Side-chain changes in a minibinder against an EXOIII family exonuclease

A glutamate on a strand, with aspartates clustered around it, marked the binding site on this target, an EXOIII family exonuclease from Gammaproteobacteria. None of these binders was made or assayed, so all structures and effects on binding are predictions.

Target sequence: MDPSIVNSNRLYLIVDLEATCWDGNVEGLDRKQTVDDMEIIEFGCVIAEDNGTVRDYRSFMVRPQSHPNLSEFCTQLTSIAQSDVDAAPVYQSVVPEIDQWLKNYKLEGWGSWGNYDKNQISAEQRRHNLAPEFFSLSHMNIKQEWRRGKVNSRSADLANAMKYHGLSFEGTHHRGIDDALNIAPLLRFTDL

Starting binder sequence: NEEEEESNALRFYLLKKYKRLVYLSAGGDDDDDDDDDDDDEAFTDEQEEAFMAKLRAFLAARNQ

Modelled complex:
């Protein structure tokens, strides 16, 4: 294999989302929440090579529209404050910003730790008839790809996968961009 | 199948974010990994209720 042509230029977008959520029922309604009730409030995005090298990263905050006031449960879980989302553009404005940011990269695909993020963007696409262009690329469940072939005695959550390779969680914001940045070095231990 | 994954998506989201918080609260030194939950498996109602109780207790303790 010629490393100058193939491996040094294989780029993937890693995405970790934060979204509105409630402890049980949607905002005073008598029914359980689903991804169709939730709204993305952060796209944590990392452009990484298949060897785990981070090329670029960016956090895109999003102002929720159907339920613009964050529950206390959501703020505790995500560490995202009401003021963070109040200052942000709405989903329909953020999508073109993501597309513009990515336009000069040739991505082989996108991935996330698990399938939640794919399912949530699908729900946004149903709601708005709009998704970022990267969503049309092949999706990889990085958790499943990392787990493949490992001798397992522990769960495949992100912290345990990092511990398996002697890596430590890094980040100061306790948010999606930190998770996406911590996923990137695990790519070299998958079969992309 | 896809319908089962979407119906479980909230649980996977909450579990992922909970695990992040637990790890960061322990300062990266959380060796009590006695939970081998396979997040590809559906929870029974009892398992889901137990997880939510654990999550609520964790969040309540963080706010003290």
């Amino acid at each position: 294999m010629d490393p100058s042509i193939v491996n040094s230029n294989r780029l993937y977008l890693i995405v970790d989302l934060e979204a509105t959520c409630w402890d049980g029922n949607v905002e005073g309604l008598d029914r359980k929440q689903t991804v169709d009730d939730m709204e993305i409030i952060e796209f944590g995005c990392v452009i990484a090579e298949d060897n785990g090298t981070v090329r670029d990263y960016r956090s895109f905050m999003v102002r929720p529209q159907s339920h613009p006031n964050l529950s206390e449960f959501c703020t505790q879980l995500t560490s995202i404050a009401q003021s963070d989302v109040d200052a942000a553009p709405v989903y329909q404005s953020v999508v073109p910003e993501i597309d513009q940011w990515l336009k000069n990269y040739k991505l082989e695909g996108w991935g996330s730790w698990g399938n939640y993020d794919k399912n949530q963007i699908s729900a946004e696409q149903r709601r708005h008839n709009l998704a970022p262009e990267f969503f049309s690329l092949s999706h990889m469940n990085i958790k499943q790809e990392w787990r493949r072939g490992k001798v397992n005695s522990r769960s495949a959550d992100l912290a345990n996968a990092m511990k398996y390779h002697g890596l430590s969680f890094e980040g100061t914001h306790h948010r999606g961009i930190d998770d996406a940045l911590n996923i990137a070095p695990l790519l070299r231990f998958t079969d992309l | 199948n896809e319908e089962e994954e979407e119906s479980n998506a909230l649980r996977f989201y909450l579990l992922k974010k909970y695990k992040r918080l637990v790890y960061l609260s322990a300062g990266g030194d959380d060796d009590d990994d006695d939970d081998d939950d396979d997040d590809d498996e559906a929870f029974t109602d009892e398992q889901e209720e137990a997880f939510m109780a654990k999550l609520r207790a964790f969040l309540a303790a963080r706010n003290q």

That glutamate was the target's Glu18, accompanied by Asp16, Asp117 and Asp179. The 64-residue binder had two helices joined by a long, aspartate-rich loop. Helix 1 crossed the acidic cluster, and helix 2 lay beside target Asp23 and Phe73. Each trial was built on and compared with the working design, meaning the best one up to that point.

Trial 1. E6K, A9D and L10A altered helix 1, where Glu6 had paired with target Arg126, both Glu6 and Ala9 had touched target Asn119, and Leu10 had rested against target Gln33 and Met38. The result ranked better and became the working design. Lys6, although near the like-charged target Arg126, formed a salt bridge to target Asp36 and a backbone hydrogen bond to Val35. Asp9 hydrogen-bonded to target Asn119, and Ala10 fitted against target Gln33 and Thr34. The new polar pairings probably helped, though no change was tried alone.

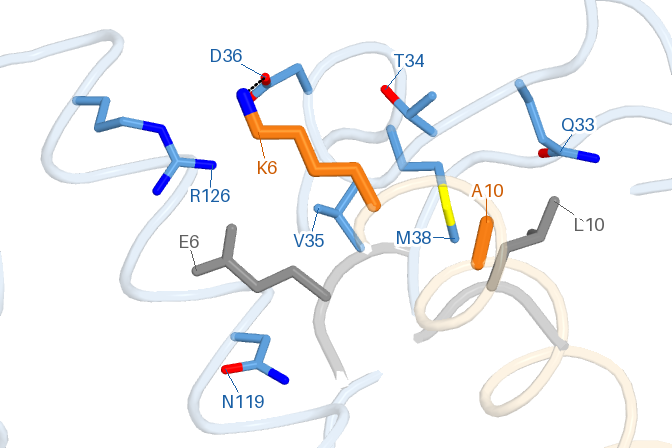
E6K and L10A near target Gln33, Thr34, Val35, Asp36 and Arg126, with old side chains in gray, new ones in orange and target residues in blue. The close-ups each come from a single predicted structure, whose polar contacts are dashed; the text follows the consensus of the predictions, so the two can differ.

Trial 2. L21F, D37S and E48D replaced a helix 1 leucine against target Leu77, a loop aspartate hydrogen-bonded to the target's Ser155 to Asp157 stretch, and a helix 2 glutamate paired with target Lys32. Together they were predicted to diminish binding. Phe21 also reached target His173 and His174, and Asp48 kept the salt bridge, but Ser37 only grazed target Lys143. The lost loop hydrogen bonds were one plausible cost.

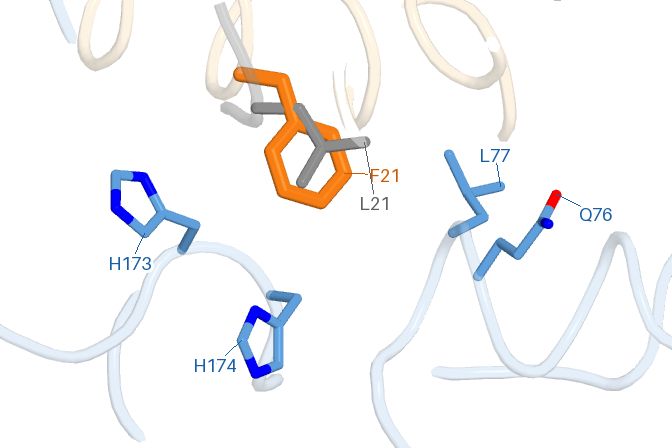
L21F beside target Gln76, Leu77, His173 and His174.

Trial 3. Before K16R and R56Y, the binder's Lys16 in helix 1 had bridged target Asp16 and Asp117 and bonded to the Trp113 backbone, while Arg56 in helix 2 had paired with target Asp23. This variant ranked worse. Arg16 kept the lysine's partners, but binder Arg20 lost its salt bridge to target Glu18, and Tyr56 met target Asp23 without a complementary charge. Either crowding in the acidic cluster or the missing helix 2 charge could have been responsible.

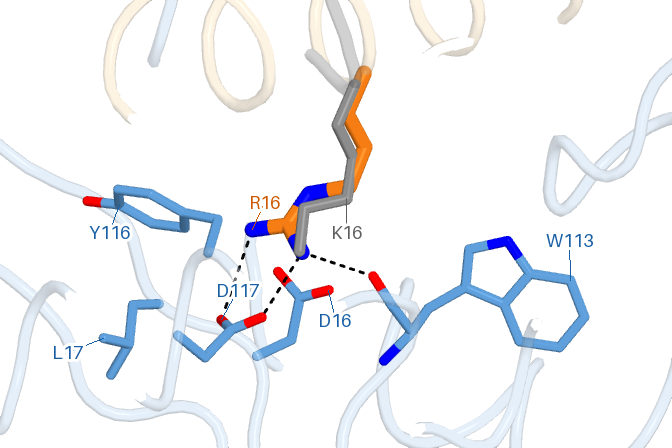
K16R among target Asp16, Trp113, Tyr116 and Asp117.

Trial 4. D31E and A42P changed loop residues that had no lasting contact with the target in the working design. The ranking hardly moved, and neither change was kept. Glu31 brushed target Arg154 and Pro42 found no partner, suggesting tolerant positions. A new salt bridge from binder Asp40 to target Lys143 brought no evident benefit.

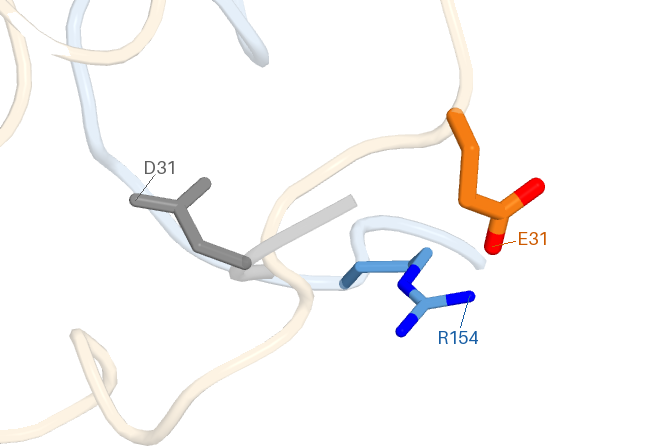
D31E near target Arg154, with the old binder overlaid on the new pose.

Trial 5. Y13L, K19A and L24I all fell in helix 1. Tyr13 had nestled among target Cys21, Met38 and Tyr116 while hydrogen-bonding to Glu18 and the Ala19 backbone; Lys19 had touched target Asp157, and Leu24 target Phe169. The design ranked far worse. Its pose shifted, with Leu13 retaining only target Tyr116, Ala19 losing contact and Ile24 moving to target His173. Leucine has neither tyrosine's reach nor its hydroxyl, making Y13L the likeliest cause, though not an isolated one.

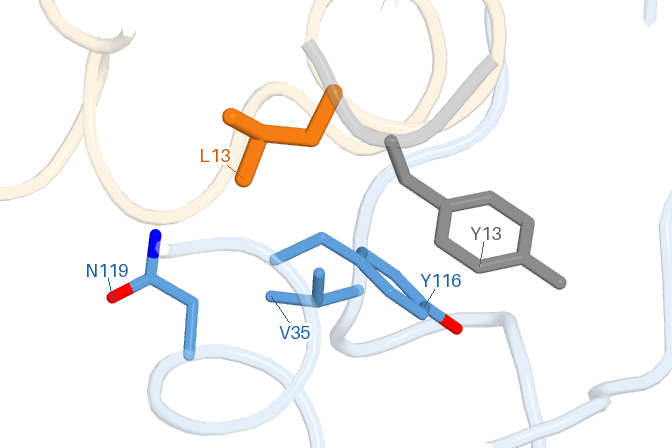
Y13L near target Val35, Tyr116 and Asn119, with the old binder overlaid on the new pose.

Trial 6. In helix 2, L55R and R56K replaced the leucine lying against target Phe73 and the arginine paired with target Asp23. Predicted binding diminished. Arg55 took over the salt bridge, Lys56 was left without a partner, and binder Lys16 let go of target Asp117 and Trp113. Moving the charge apparently did not repay the loss of a hydrophobic contact with the aromatic ring.

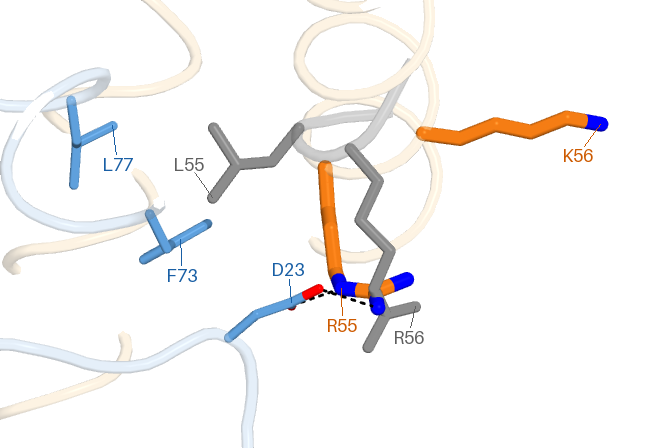
L55R and R56K beside target Asp23, Phe73 and Leu77.

Trial 7. A10V and K17N changed helix 1, where Ala10 had adjoined target Gln33 and Thr34, and Lys17 had formed salt bridges with target Asp16, Glu18 and Asp179. The pair was predicted to diminish binding sharply. The binder adopted a different pose in which neither new residue held a contact. A short, neutral asparagine probably could not stand in for lysine among those carboxylates, although valine's extra bulk may have contributed.

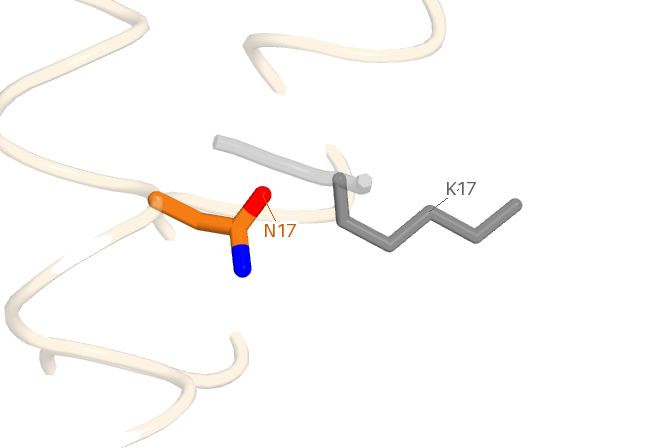
K17N with the old binder overlaid on the new pose and no target residue near enough to draw.

Trial 8. R20E and L59M replaced a helix 1 arginine paired with target Glu18 and Asp179 and a helix 2 leucine against target Phe73 and Gln76. This combination ranked worse. Glu20 sat near target Asp179, Met59 traded target Phe73 for Leu77, and binder Lys16 lost its bridge to target Asp117. Repulsion from the acidic cluster seemed the most likely reason.

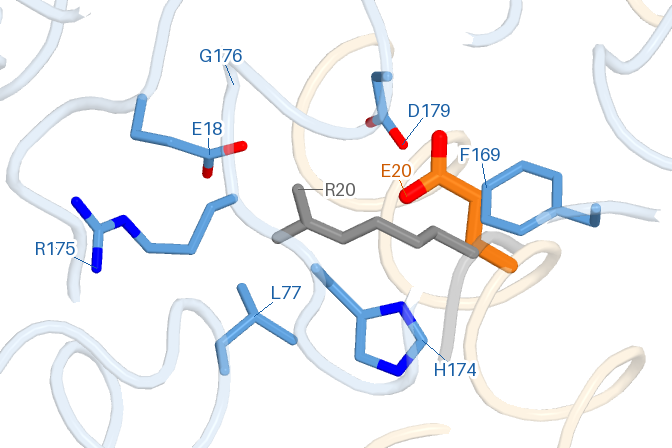
R20E near target Glu18, His174, Arg175 and Asp179.

Trial 9. D31E, D39E and R62K all preserved charge. In the loop, Asp31 had been free and Asp39 had engaged target Gly114, Asn115 and Lys143; in helix 2, Arg62 had skimmed target Gln76. The variant ranked about level and was set aside. Glu39 kept only the bridge to target Lys143, Glu31 stayed free and Lys62 remained peripheral, so exact side-chain shape seemed to matter little here.

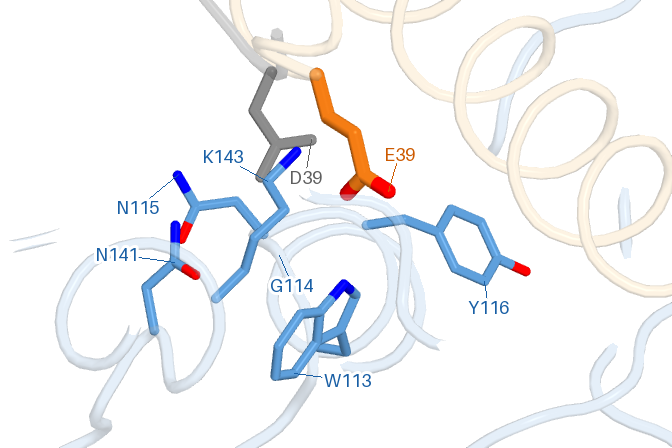
D39E beside target Gly114, Asn115 and Lys143.

Trial 10. D9A, L15Y and K17P altered helix 1, where Asp9 had hydrogen-bonded to target Asn119, Leu15 had lacked a regular partner, and Lys17 had reached into the acidic cluster. A far worse ranking followed. The binder could not be placed reliably, so no new contacts could be read. Proline both removes the charge and tends to break a helix, which made K17P the leading suspect.

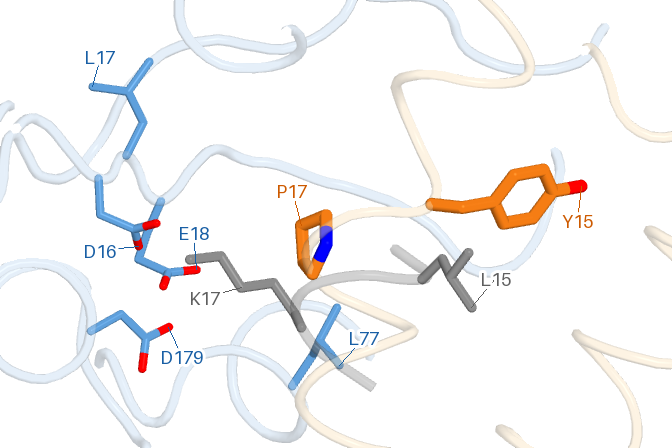
K17P and L15Y with target Asp16, Glu18, Leu77 and Asp179.

Trial 11. D32N and D35R made the loop less acidic; Asp32 had paired with target Arg154, while Asp35 had no stable contact. Predicted binding was essentially unchanged, and the working design stayed. Asn32 lost the salt bridge and Arg35 only brushed target Arg154, suggesting that this pairing was worth little.

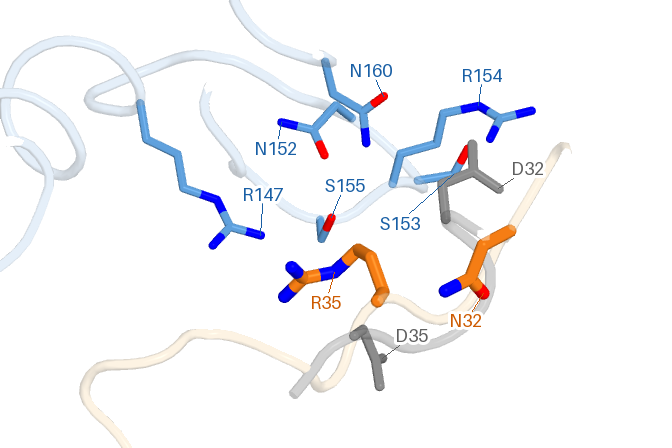
D35R and D32N near target Arg147, Arg154 and Ser155.

Trial 12. D34G and D35E in the loop came with E48R in helix 2. Asp34 had grazed target Ser155, Asp35 had been free, and Glu48 had paired with target Lys32. These changes were predicted to diminish binding greatly. In a different pose, Gly34 had no partner, Glu35 made a backbone hydrogen bond with target Arg147, and Arg48 faced the like charge of target Lys32. The charge reversal was a plausible cause, though the loop changes could not be excluded.

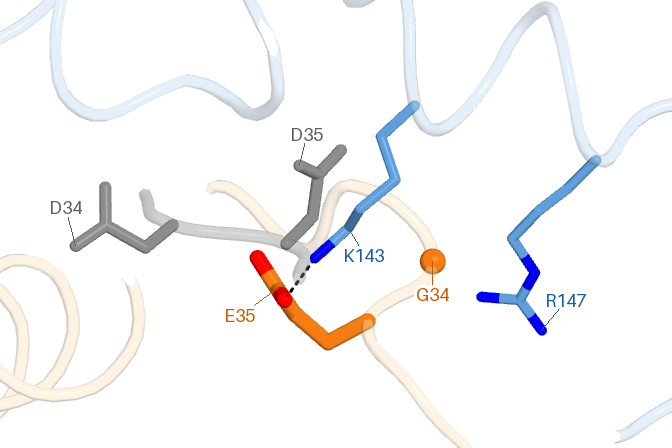
D35E and D34G near target Lys143 and Arg147, with the old binder overlaid on the new pose.

Trial 13. Y13R and E48I removed the tyrosine bonded to target Glu18 and the glutamate paired with target Lys32. The outcome ranked far worse than the working design. The binder sat differently, with Arg13 against target Asp157 and Ile48 out of contact. Positive charge apparently did not replace the ring's fit, even beside an acidic cluster, but the lost salt bridge may have shared the blame.

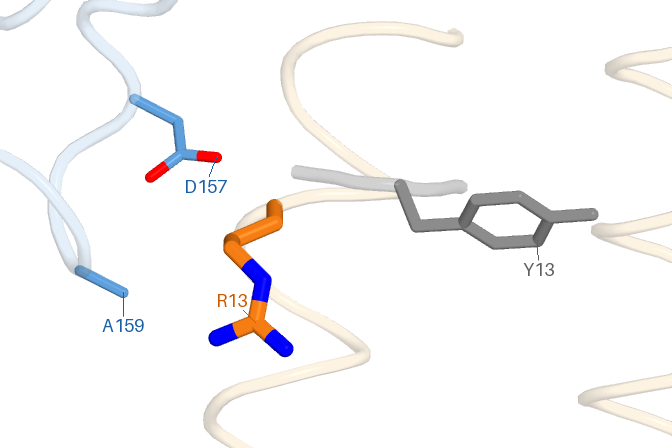
Y13R near target Asp157 and Ala159, with the old binder overlaid on the new pose.

Trial 14. D32N and D38S neutralized loop aspartates, the first paired with target Arg154 and the second unengaged. The design ranked much the same and was not carried forward. Neither new residue held on to the target, again implying that the Asp32 salt bridge was dispensable, as exposed pairs on flexible loops often are.

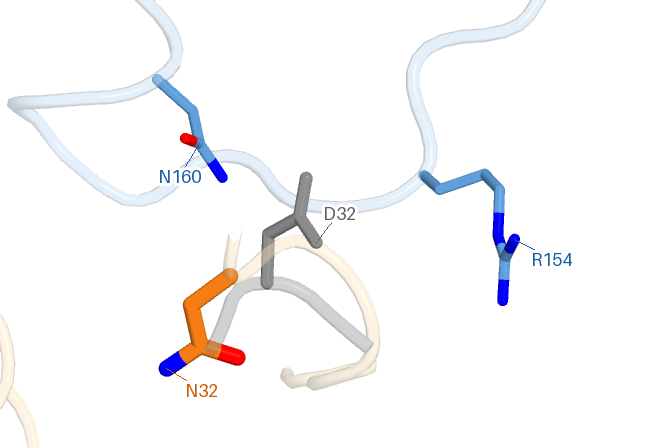
D32N near target Arg154 and Asn160.

Trial 15. K19R and L59E changed the helix 1 lysine touching target Asp157 and the helix 2 leucine covering target Phe73 and Gln76. Predicted binding diminished steeply. Arg19 kept its contact, whereas Glu59 only skimmed target Gln76 and Leu77, and binder Met52 also came off target Phe73. A carboxylate probably suited this hydrophobic patch poorly, consistent with the smaller setback in the trial that put methionine there.

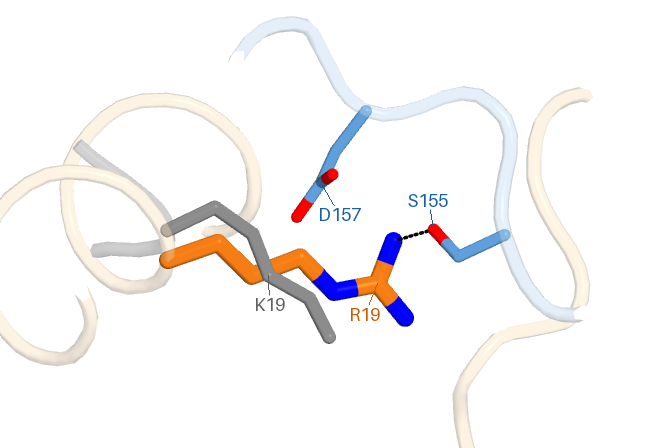
K19R beside target Ser155 and Asp157.

Trial 16. K6I, R20E and L24Y spanned helix 1. Lys6 had held target Thr34 through Asp36, Arg20 had bridged target Glu18 and Asp179, and Leu24 had touched target Phe169. The set ranked worse. Ile6 kept only target Thr34, Glu20 lay near target Asp16 and Asp179, and binder Lys17 lost its bridge to target Asp16. Tyr24 added contact with target His174, seemingly too little to offset the disrupted charge pairing.

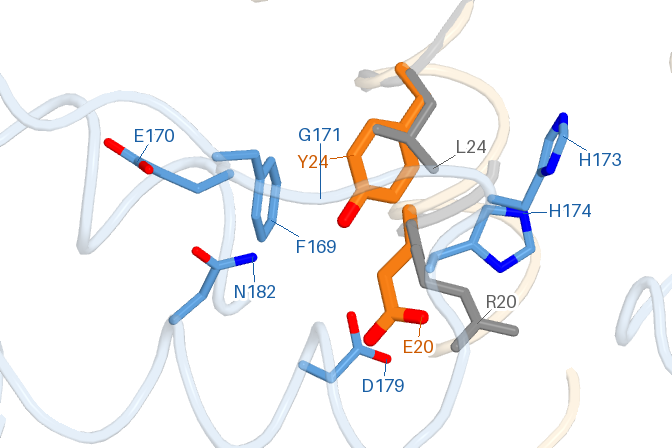
R20E and L24Y near target Phe169, His174 and Asp179.

Trial 17. S7L and D30G replaced a helix 1 serine in glancing contact with target Lys32, Gln33 and Thr34 and a loop aspartate with no regular partner. They were predicted to boost binding, and both entered the working design. Leu7 settled against target Lys32, while Gly30 lightly brushed target Lys163. Leucine may have gained from the lysine's hydrocarbon stem, although a more flexible, less charged loop could also have helped.

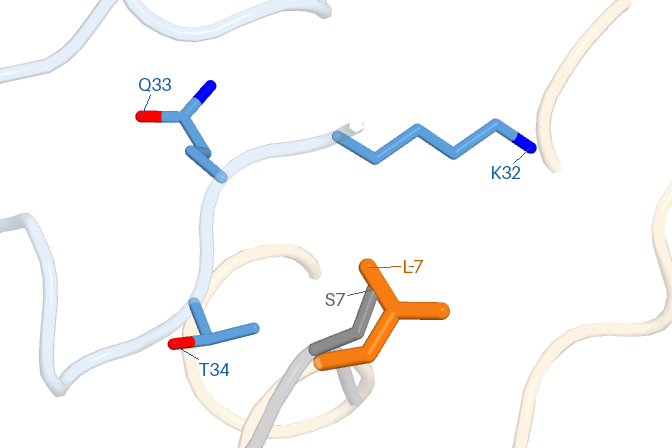
S7L beside target Lys32, Gln33 and Thr34.

The best design overall came from trial 17. It carried E6K, S7L, A9D, L10A and D30G, ranked better than the start and had a confidently predicted interface.

Final binder sequence: NEEEEKLNDARFYLLKKYKRLVYLSAGGDGDDDDDDDDDDEAFTDEQEEAFMAKLRAFLAARNQ

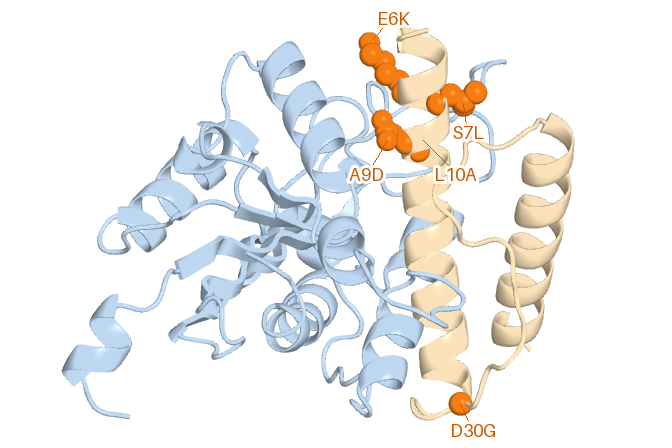
The final complex, with the target in pale blue, the binder in pale orange and side chains that differ from the start as orange spheres.

The predictions favored a helix that delivered long, positive side chains to the target's acidic cluster: lysines at binder positions 16 and 17 and arginine at 20. Beside them they favored tyrosine at 13, combining a well-seated ring with hydrogen bonds to target Glu18 and Ala19. On helix 2, the preferred pattern was leucines at 55 and 59 over target Phe73, glutamate at 48 opposite target Lys32, and arginine at 56 opposite target Asp23.

The predicted gains left that core intact and came mostly with changes early in helix 1: lysine at 6, leucine at 7, aspartate at 9 and a small alanine at 10. Several loop positions tolerated substitution without benefit. Because changes came in groups, each single-position preference remained an inference. On that footing, the predictions favored avoiding acids at binder positions 20 and 59, positive charge at 48 and 55, and any loss of the binder's Tyr13 ring or Lys17 charge.